Engineer: The target is the omega subunit of DNA-directed RNA polymerase: MARVTVQDAVEKIGNRFDLVLVAARRARQIQSGGKDALVPEENDKVTVIALREIEEGLITNQILDVRERQEQQEQQAAEIQAVTAIAEGRR

The starting binder is a nanobody, numbered sequentially along its chain: QVQLVETGGGLVQPGGSLKLSCAASGSLDNLIRTGWYRQAPGKQRELVATMFRNGRINSEDSVKGRFTISRDNAKNTVYLQMNSLKPEDTAVYYCNAVIYDRFLQAYWGQGTQVTVSS

Modelled complex:
Amino acid sequence: MARVTVQDAVEKIGNRFDLVLVAARRARQIQSGGKDALVPEENDKVTVIALREIEEGLITNQILDVRERQEQQEQQAAEIQAVTAIAEGRR
Amino acid sequence: QVQLVETGGGLVQPGGSLKLSCAASGSLDNLIRTGWYRQAPGKQRELVATMFRNGRINSEDSVKGRFTISRDNAKNTVYLQMNSLKPEDTAVYYCNAVIYDRFLQAYWGQGTQVTVSS
């Protein structure tokens, strides 16, 4: 099996898989995660709403990853602030 | 929180022009995208024209060459210049802003009616 042929198949599957994964991640945020849709819902299924957001350029893997990192940083900052307040209270 | 208010709608004859304005209250420093949607009676709300923060514009094919989106950052206002209006452009036009402030949030105006009729 030629190495180029295997990589071509993986790249095609990855591209389709990446689109499905981005749409599924965003759909879960809307349906379960309490996030509002960024486009008119128009009685569409949540996965169709997510696809419309992607088509309009509002949602990408990079944007979803940035939001996840932001949420983790805010949780970490809150933990550090709590520990700091305890230490300062001793003084 | 951002509040959007549209003005400039009204009744015009075919071939006429209107300029819609969308004034934002609150900060647009974290604006991702702003734009206009419209909803004709019995139809779904559809994208008309949008502008990203970096100035990239997307427009629906049926309005290309006739509608121009623009923005005045000093006035916190987004415009839609509508030329060569057709009866098919009759709809309620909604201003939209997508802002990133801890979360991606979409804000909508209440809409302004545009009626193109002889």

How does it sit?

Analyst: Every structure here, and every gain, loss or tie, is computed rather than measured. The binder's CDR1 Arg33 forms a salt bridge with target Glu56, and CDR2 Phe52 rests on target Gly57. CDR3 covers target Leu38 and Leu58 and reaches Arg67 and Glu74. Framework residues Tyr37, Gln44, Arg45, Leu47 and Trp108 add contacts around target Pro40, Glu42 and Glu56.

Engineer: The first candidate is Y100D, in CDR3, where Tyr100 packs against target Arg67. Is predicted binding better, worse or the same?

Analyst: Better, so it becomes the best design so far. Asp100 forms a salt bridge with target Arg67, and pairing with that positive charge probably gives more than the ring's packing did.

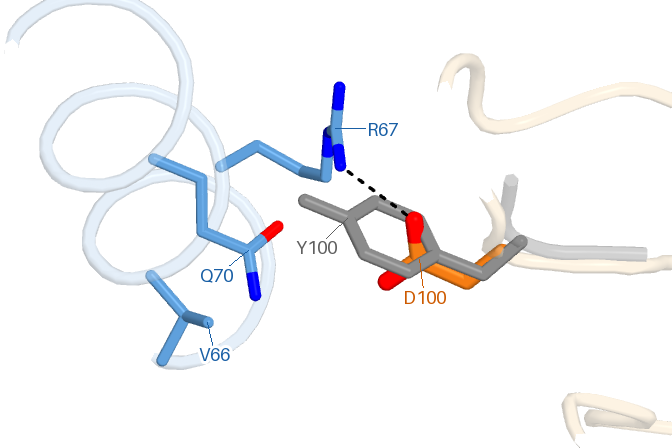
Y100D beside target Val66, Arg67 and Gln70, with the old side chain gray, the new one orange and target residues blue. In every panel, a dashed line is a polar contact in that particular model; some don't hold up in repeat predictions, and the text doesn't count them.

Engineer: Next is D100Y/F103Y/L104I, all in CDR3. Asp100 has that salt bridge, Phe103 grazes target Arg67, and Leu104 packs on target Leu38. Say whether this raises predicted binding.

Analyst: It doesn't; it lowers it, and no reliable pose emerges. Undoing the helpful aspartate plausibly contributes, though the other substitutions may too.

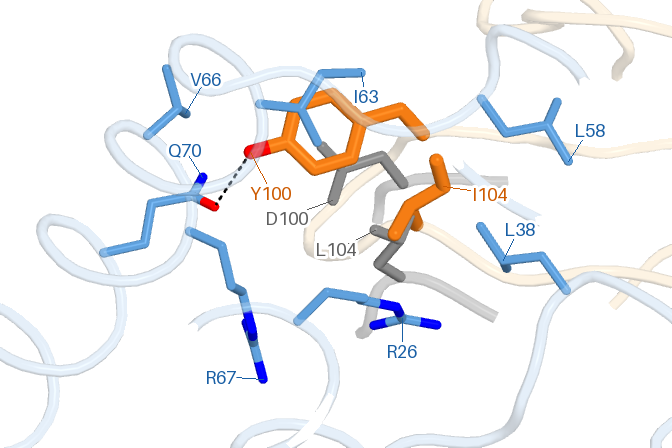
L104I and D100Y, with target Leu38, Leu58 and Arg67 among the residues drawn.

Engineer: In D101Y, the CDR3 residue replaced makes a backbone hydrogen bond to target Arg67. Does predicted binding go down?

Analyst: No, it stays about level, and Asp101 is kept. Tyr101 only brushes target Arg67, so the ring seems to find little to hold in this version of the loop.

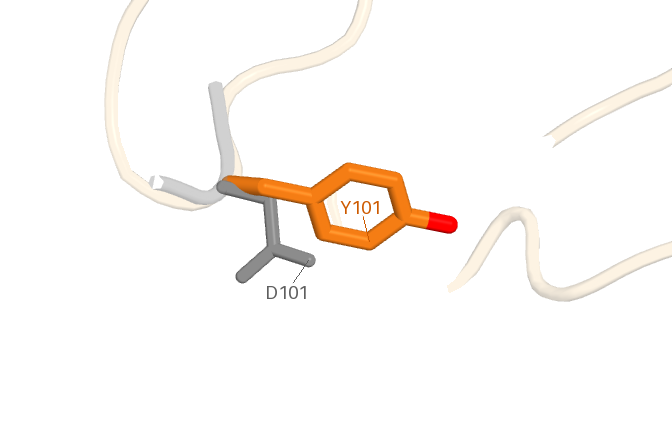
D101Y, with no target residue near enough to be drawn.

Engineer: R33G/L104F changes Arg33, which pairs with target Glu56 and packs on Leu58, and Leu104, which lies against target Leu38. Is the prediction better, worse or the same?

Analyst: Far worse, with no dependable placement. Glycine has no side chain to make the salt bridge, and phenylalanine may crowd the space by target Leu38. Either could be responsible.

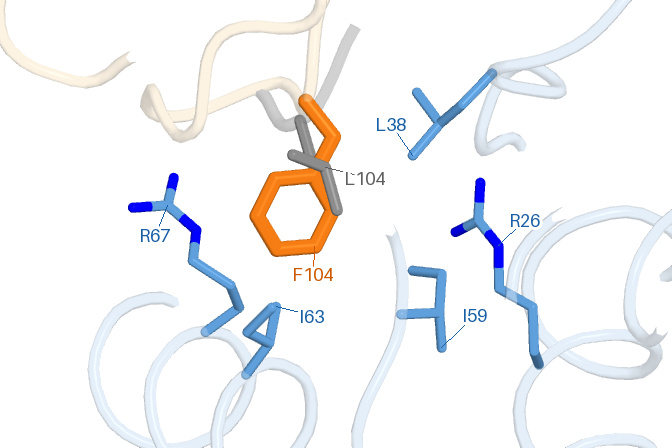
L104F, with target Leu38, Ile59, Ile63 and Arg67 among the residues drawn.

Engineer: F52N replaces the CDR2 ring resting on target Gly57. Say whether it raises predicted binding.

Analyst: It doesn't; it lowers it. Asn52 makes no lasting contact, although binder Arg33 gains packing against target Glu56. Glycine leaves the backbone exposed, and a broad ring probably covers it better than a small polar group.

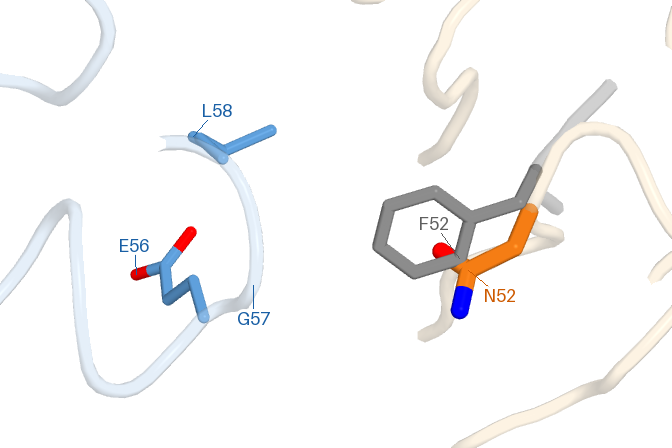
F52N beside target Glu56, Gly57 and Leu58.

Engineer: In V98I/F103Y, CDR3 Val98 sits against target Leu38 and Leu58, while Phe103 skims target Arg67. Does predicted binding fall?

Analyst: Yes, it goes down, and the pair is dropped. Ile98 meets the same leucines and Tyr103 still only skims target Arg67, so the contacts don't explain the loss.

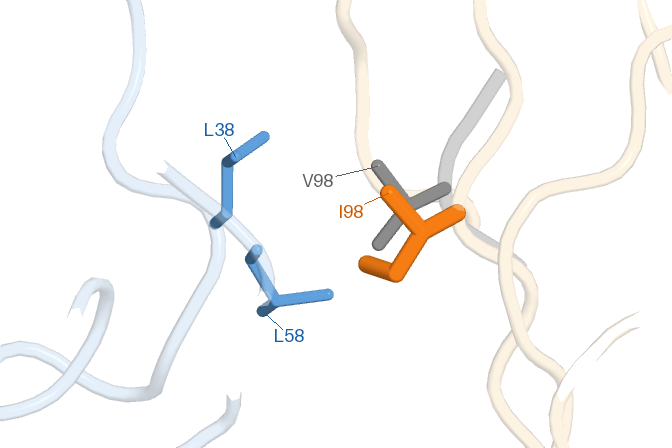
V98I beside target Leu38 and Leu58.

Engineer: F52W/F103R changes the ring on target Gly57 and the one grazing target Arg67. Is predicted binding better, worse or the same?

Analyst: Better, and both carry forward. Trp52 spans target Gly57 and Leu58, Arg103 lightly touches target Gly34 and Arg67, and binder Trp108 picks up target Val39. The larger ring's added coverage is a plausible reason, but its effect isn't separated from the arginine's.

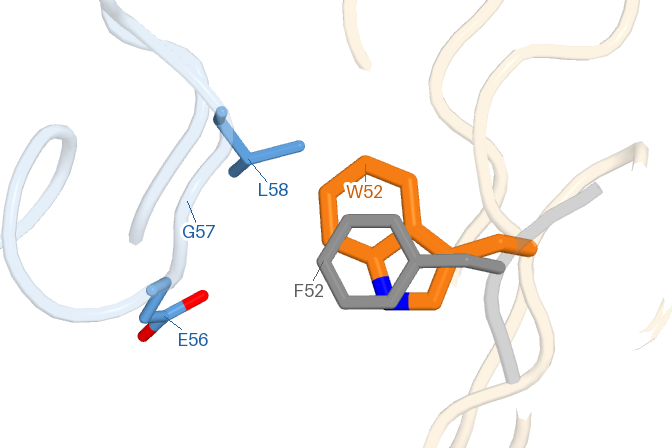
F52W beside target Glu56, Gly57 and Leu58.

Engineer: W52N/L104Q replaces that tryptophan on target Gly57 and Leu58, and the leucine on target Leu38. Say whether predicted binding rises.

Analyst: It doesn't; it drops sharply, and the pose becomes uncertain. Both substitutions put polar amides where nonpolar side chains covered the target, likely weakening two contacts at once.

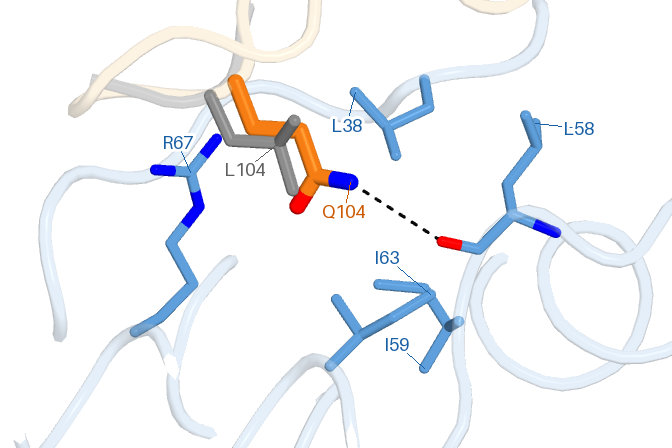
L104Q, with target Leu38, Leu58 and Ile63 among the residues drawn.

Engineer: Now R102E/L104V/A106K, in CDR3. Arg102 makes a backbone hydrogen bond to target Arg67, and Leu104 and Ala106 both touch target Leu38. Does predicted binding go down?

Analyst: Yes, a long way, leaving no trustworthy pose. Valine shortens one contact with target Leu38, lysine brings bulk and charge to another, and glutamate reverses a charge. Any of these could contribute.

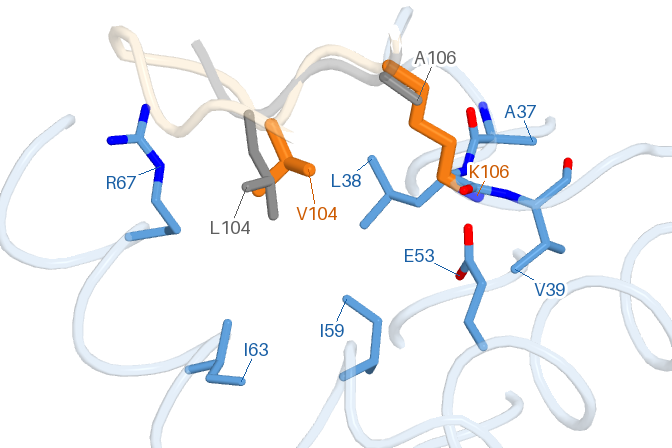
L104V and A106K laid onto the earlier design's pose, near target residues including Leu38, Val39 and Ile63.

Engineer: Consider D101Y/R102Y/L104P. Asp101 now has no stable contact, Arg102 has its backbone bond to target Arg67, and Leu104 touches target Leu38. Is the prediction better, worse or the same?

Analyst: Better, making this the best design so far. Tyr101 packs on target Ile63 and Val66 and makes a backbone hydrogen bond to Arg67. Tyr102 meets target Gln70, Pro104 touches target Leu38 and Arg67, and Arg103 gains a salt bridge with target Glu74. Binder Asp100 loses its salt bridge, and Trp108 its contact with target Val39.

Proline restricts the backbone and may help lay the rings along the target helix. D101Y was neutral alone earlier, so its value may depend on its neighbors, but no single substitution can take the credit.

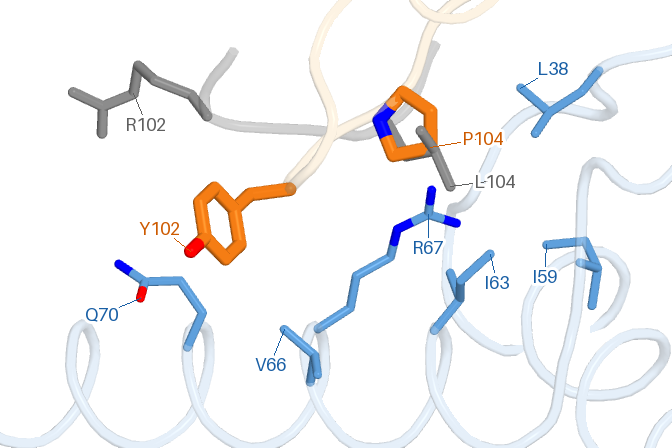
L104P and R102Y, with target Leu38, Val66, Arg67 and Gln70 among the residues drawn.

Engineer: In V98I/Q105R, Val98 lies on target Leu38 and Leu58, and CDR3 Gln105 just brushes target Leu38. Say whether this raises predicted binding.

Analyst: It does, and both are kept. Ile98 holds the same leucines, while Arg105 forms a salt bridge with target Asp36. That charge pair is the likelier explanation, since V98I also appeared in a losing candidate, but neither is tested alone.

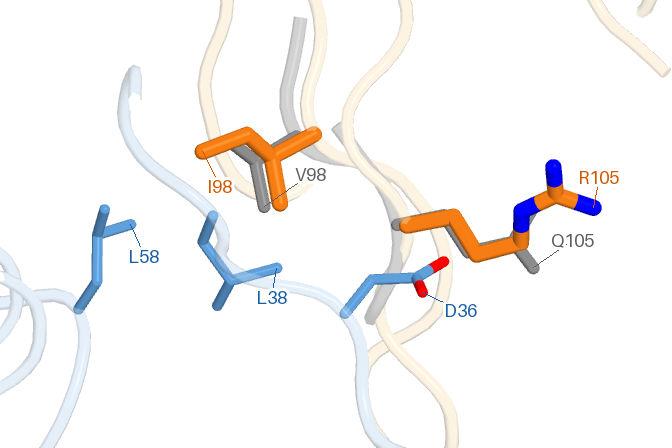
V98I and Q105R beside target Asp36, Leu38 and Leu58.

Engineer: W52K/I98E/A106M changes Trp52 on target Gly57 and Leu58, Ile98 on both target leucines, and Ala106 on target Leu38. Does predicted binding decline?

Analyst: Yes, steeply, and no convincing pose remains. Two charges arrive at largely nonpolar contacts, probably at a cost, and methionine may need more room than alanine's site offers.

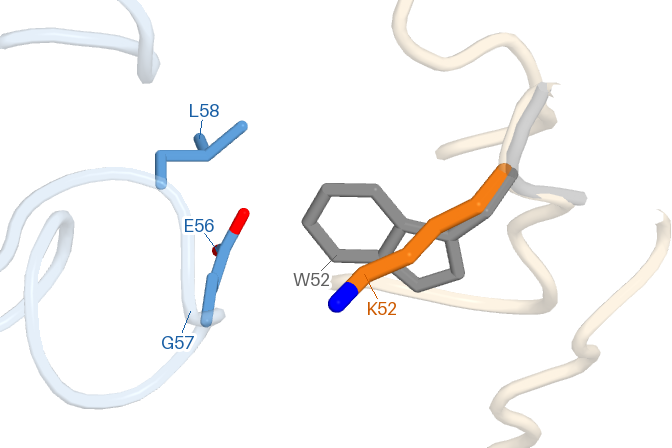
W52K laid onto the earlier design's pose, beside target Glu56, Gly57 and Leu58.

Engineer: Take I98E alone, replacing the isoleucine against target Leu38 and Leu58. Is predicted binding better, worse or the same?

Analyst: Far worse, again without a reliable pose. A carboxylate there would probably shed water and find no partner among the leucines. This substitution suffices for a large loss, so the previous candidate says little about its other two.

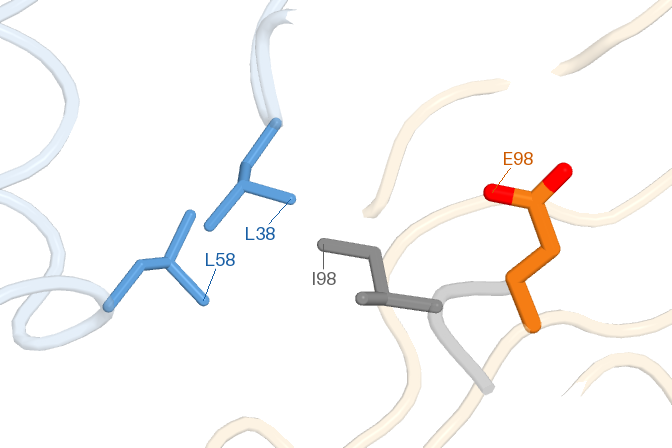
I98E beside target Leu38 and Leu58.

Engineer: In W52S/Y101W, Trp52 covers target Gly57 and Leu58, while Tyr101 packs on target Val66 and bonds to Arg67 through the backbone. Say whether predicted binding improves.

Analyst: It doesn't; it falls. Ser52 has no persistent contact, whereas Trp101 keeps the backbone bond and packs on target Ile63, Val66 and Arg67. Losing the ring at binder position 52 is the likelier cause, echoing F52N, though Trp101 isn't cleared.

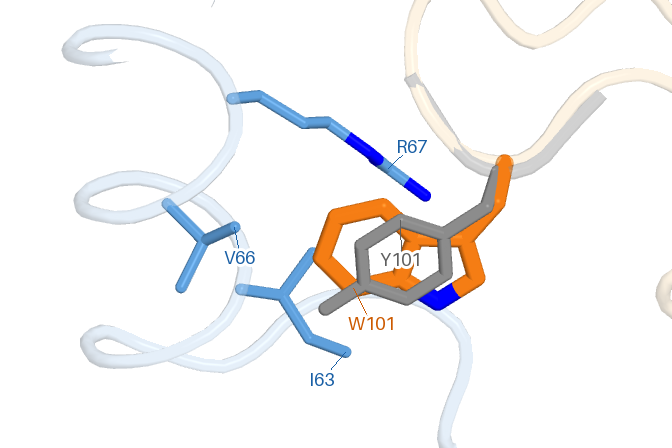
Y101W beside target Ile63, Val66 and Arg67.

Engineer: Then R33T/I98L/Y102W. Arg33 holds target Glu56 and Leu58, Ile98 meets both target leucines, and Tyr102 rests on target Gln70. Does predicted binding go down?

Analyst: Yes, greatly, and the binder has no clear placement. Threonine cannot make the salt bridge, which makes it a suspect, but the reshaped side chains at binder positions 98 and 102 could also fit poorly.

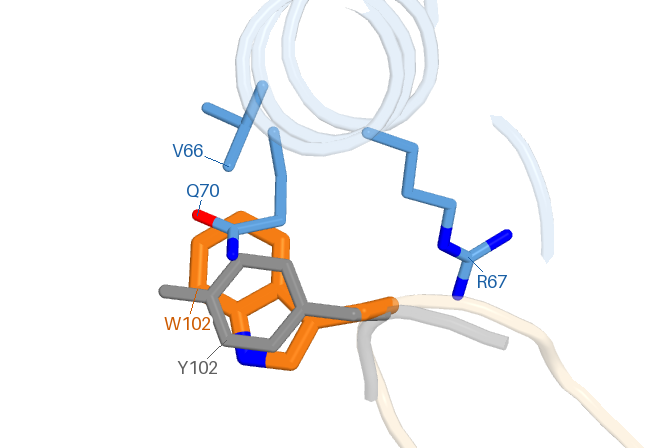
Y102W laid onto the earlier design's pose, beside target Val66, Arg67 and Gln70.

Engineer: Y102F/A106K changes the tyrosine on target Gln70 and the alanine on target Leu38. Is the prediction better, worse or the same?

Analyst: Far worse, with no credible pose. Phenylalanine removes only a hydroxyl, while lysine puts a long charged chain beside a leucine. Lysine seems the likelier problem and featured in another large loss, but is never isolated.

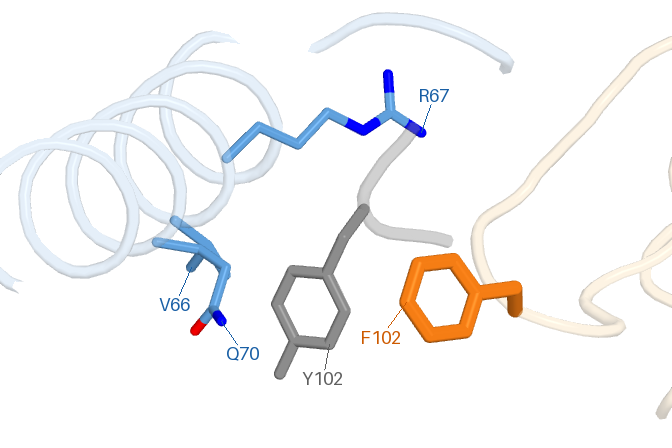
Y102F laid onto the earlier design's pose, beside target Val66, Arg67 and Gln70.

Engineer: Which design is best overall?

Analyst: The one carrying F52W/V98I/Y100D/D101Y/R102Y/F103R/L104P/Q105R: QVQLVETGGGLVQPGGSLKLSCAASGSLDNLIRTGWYRQAPGKQRELVATMWRNGRINSEDSVKGRFTISRDNAKNTVYLQMNSLKPEDTAVYYCNAIIDYYRPRAYWGQGTQVTVSS

It is predicted to bind far better than the starting design, with moderate confidence in the modelled interface.

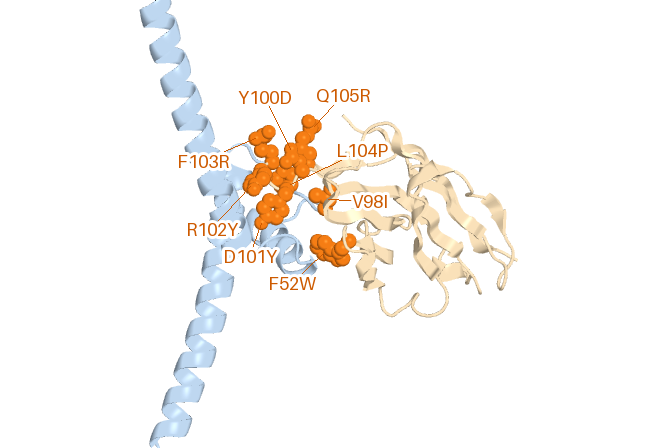
The whole final complex, with the target pale blue, the binder pale orange and side chains that differ from the start as orange spheres.

Engineer: What does this target want from a binder?

Analyst: The predictions favor nonpolar cover over target Leu38, Gly57 and Leu58: a large aromatic at binder position 52, an aliphatic side chain at 98, and compact Pro104 and Ala106. Along the target helix, binder Tyr101 and Tyr102 lie on Val66 and Gln70. Around these, binder Arg33, Arg103 and Arg105 pair with target Glu56, Glu74 and Asp36, while the unchanged framework holds target Pro40, Glu42 and Glu56. Binder Asp100 helps early, but its salt bridge doesn't persist.

The clearest things to avoid are a negative charge at binder position 98 and a small polar residue at 52. Removing Arg33 or enlarging Ala106 also looks unfavorable, though that evidence comes only from combined substitutions.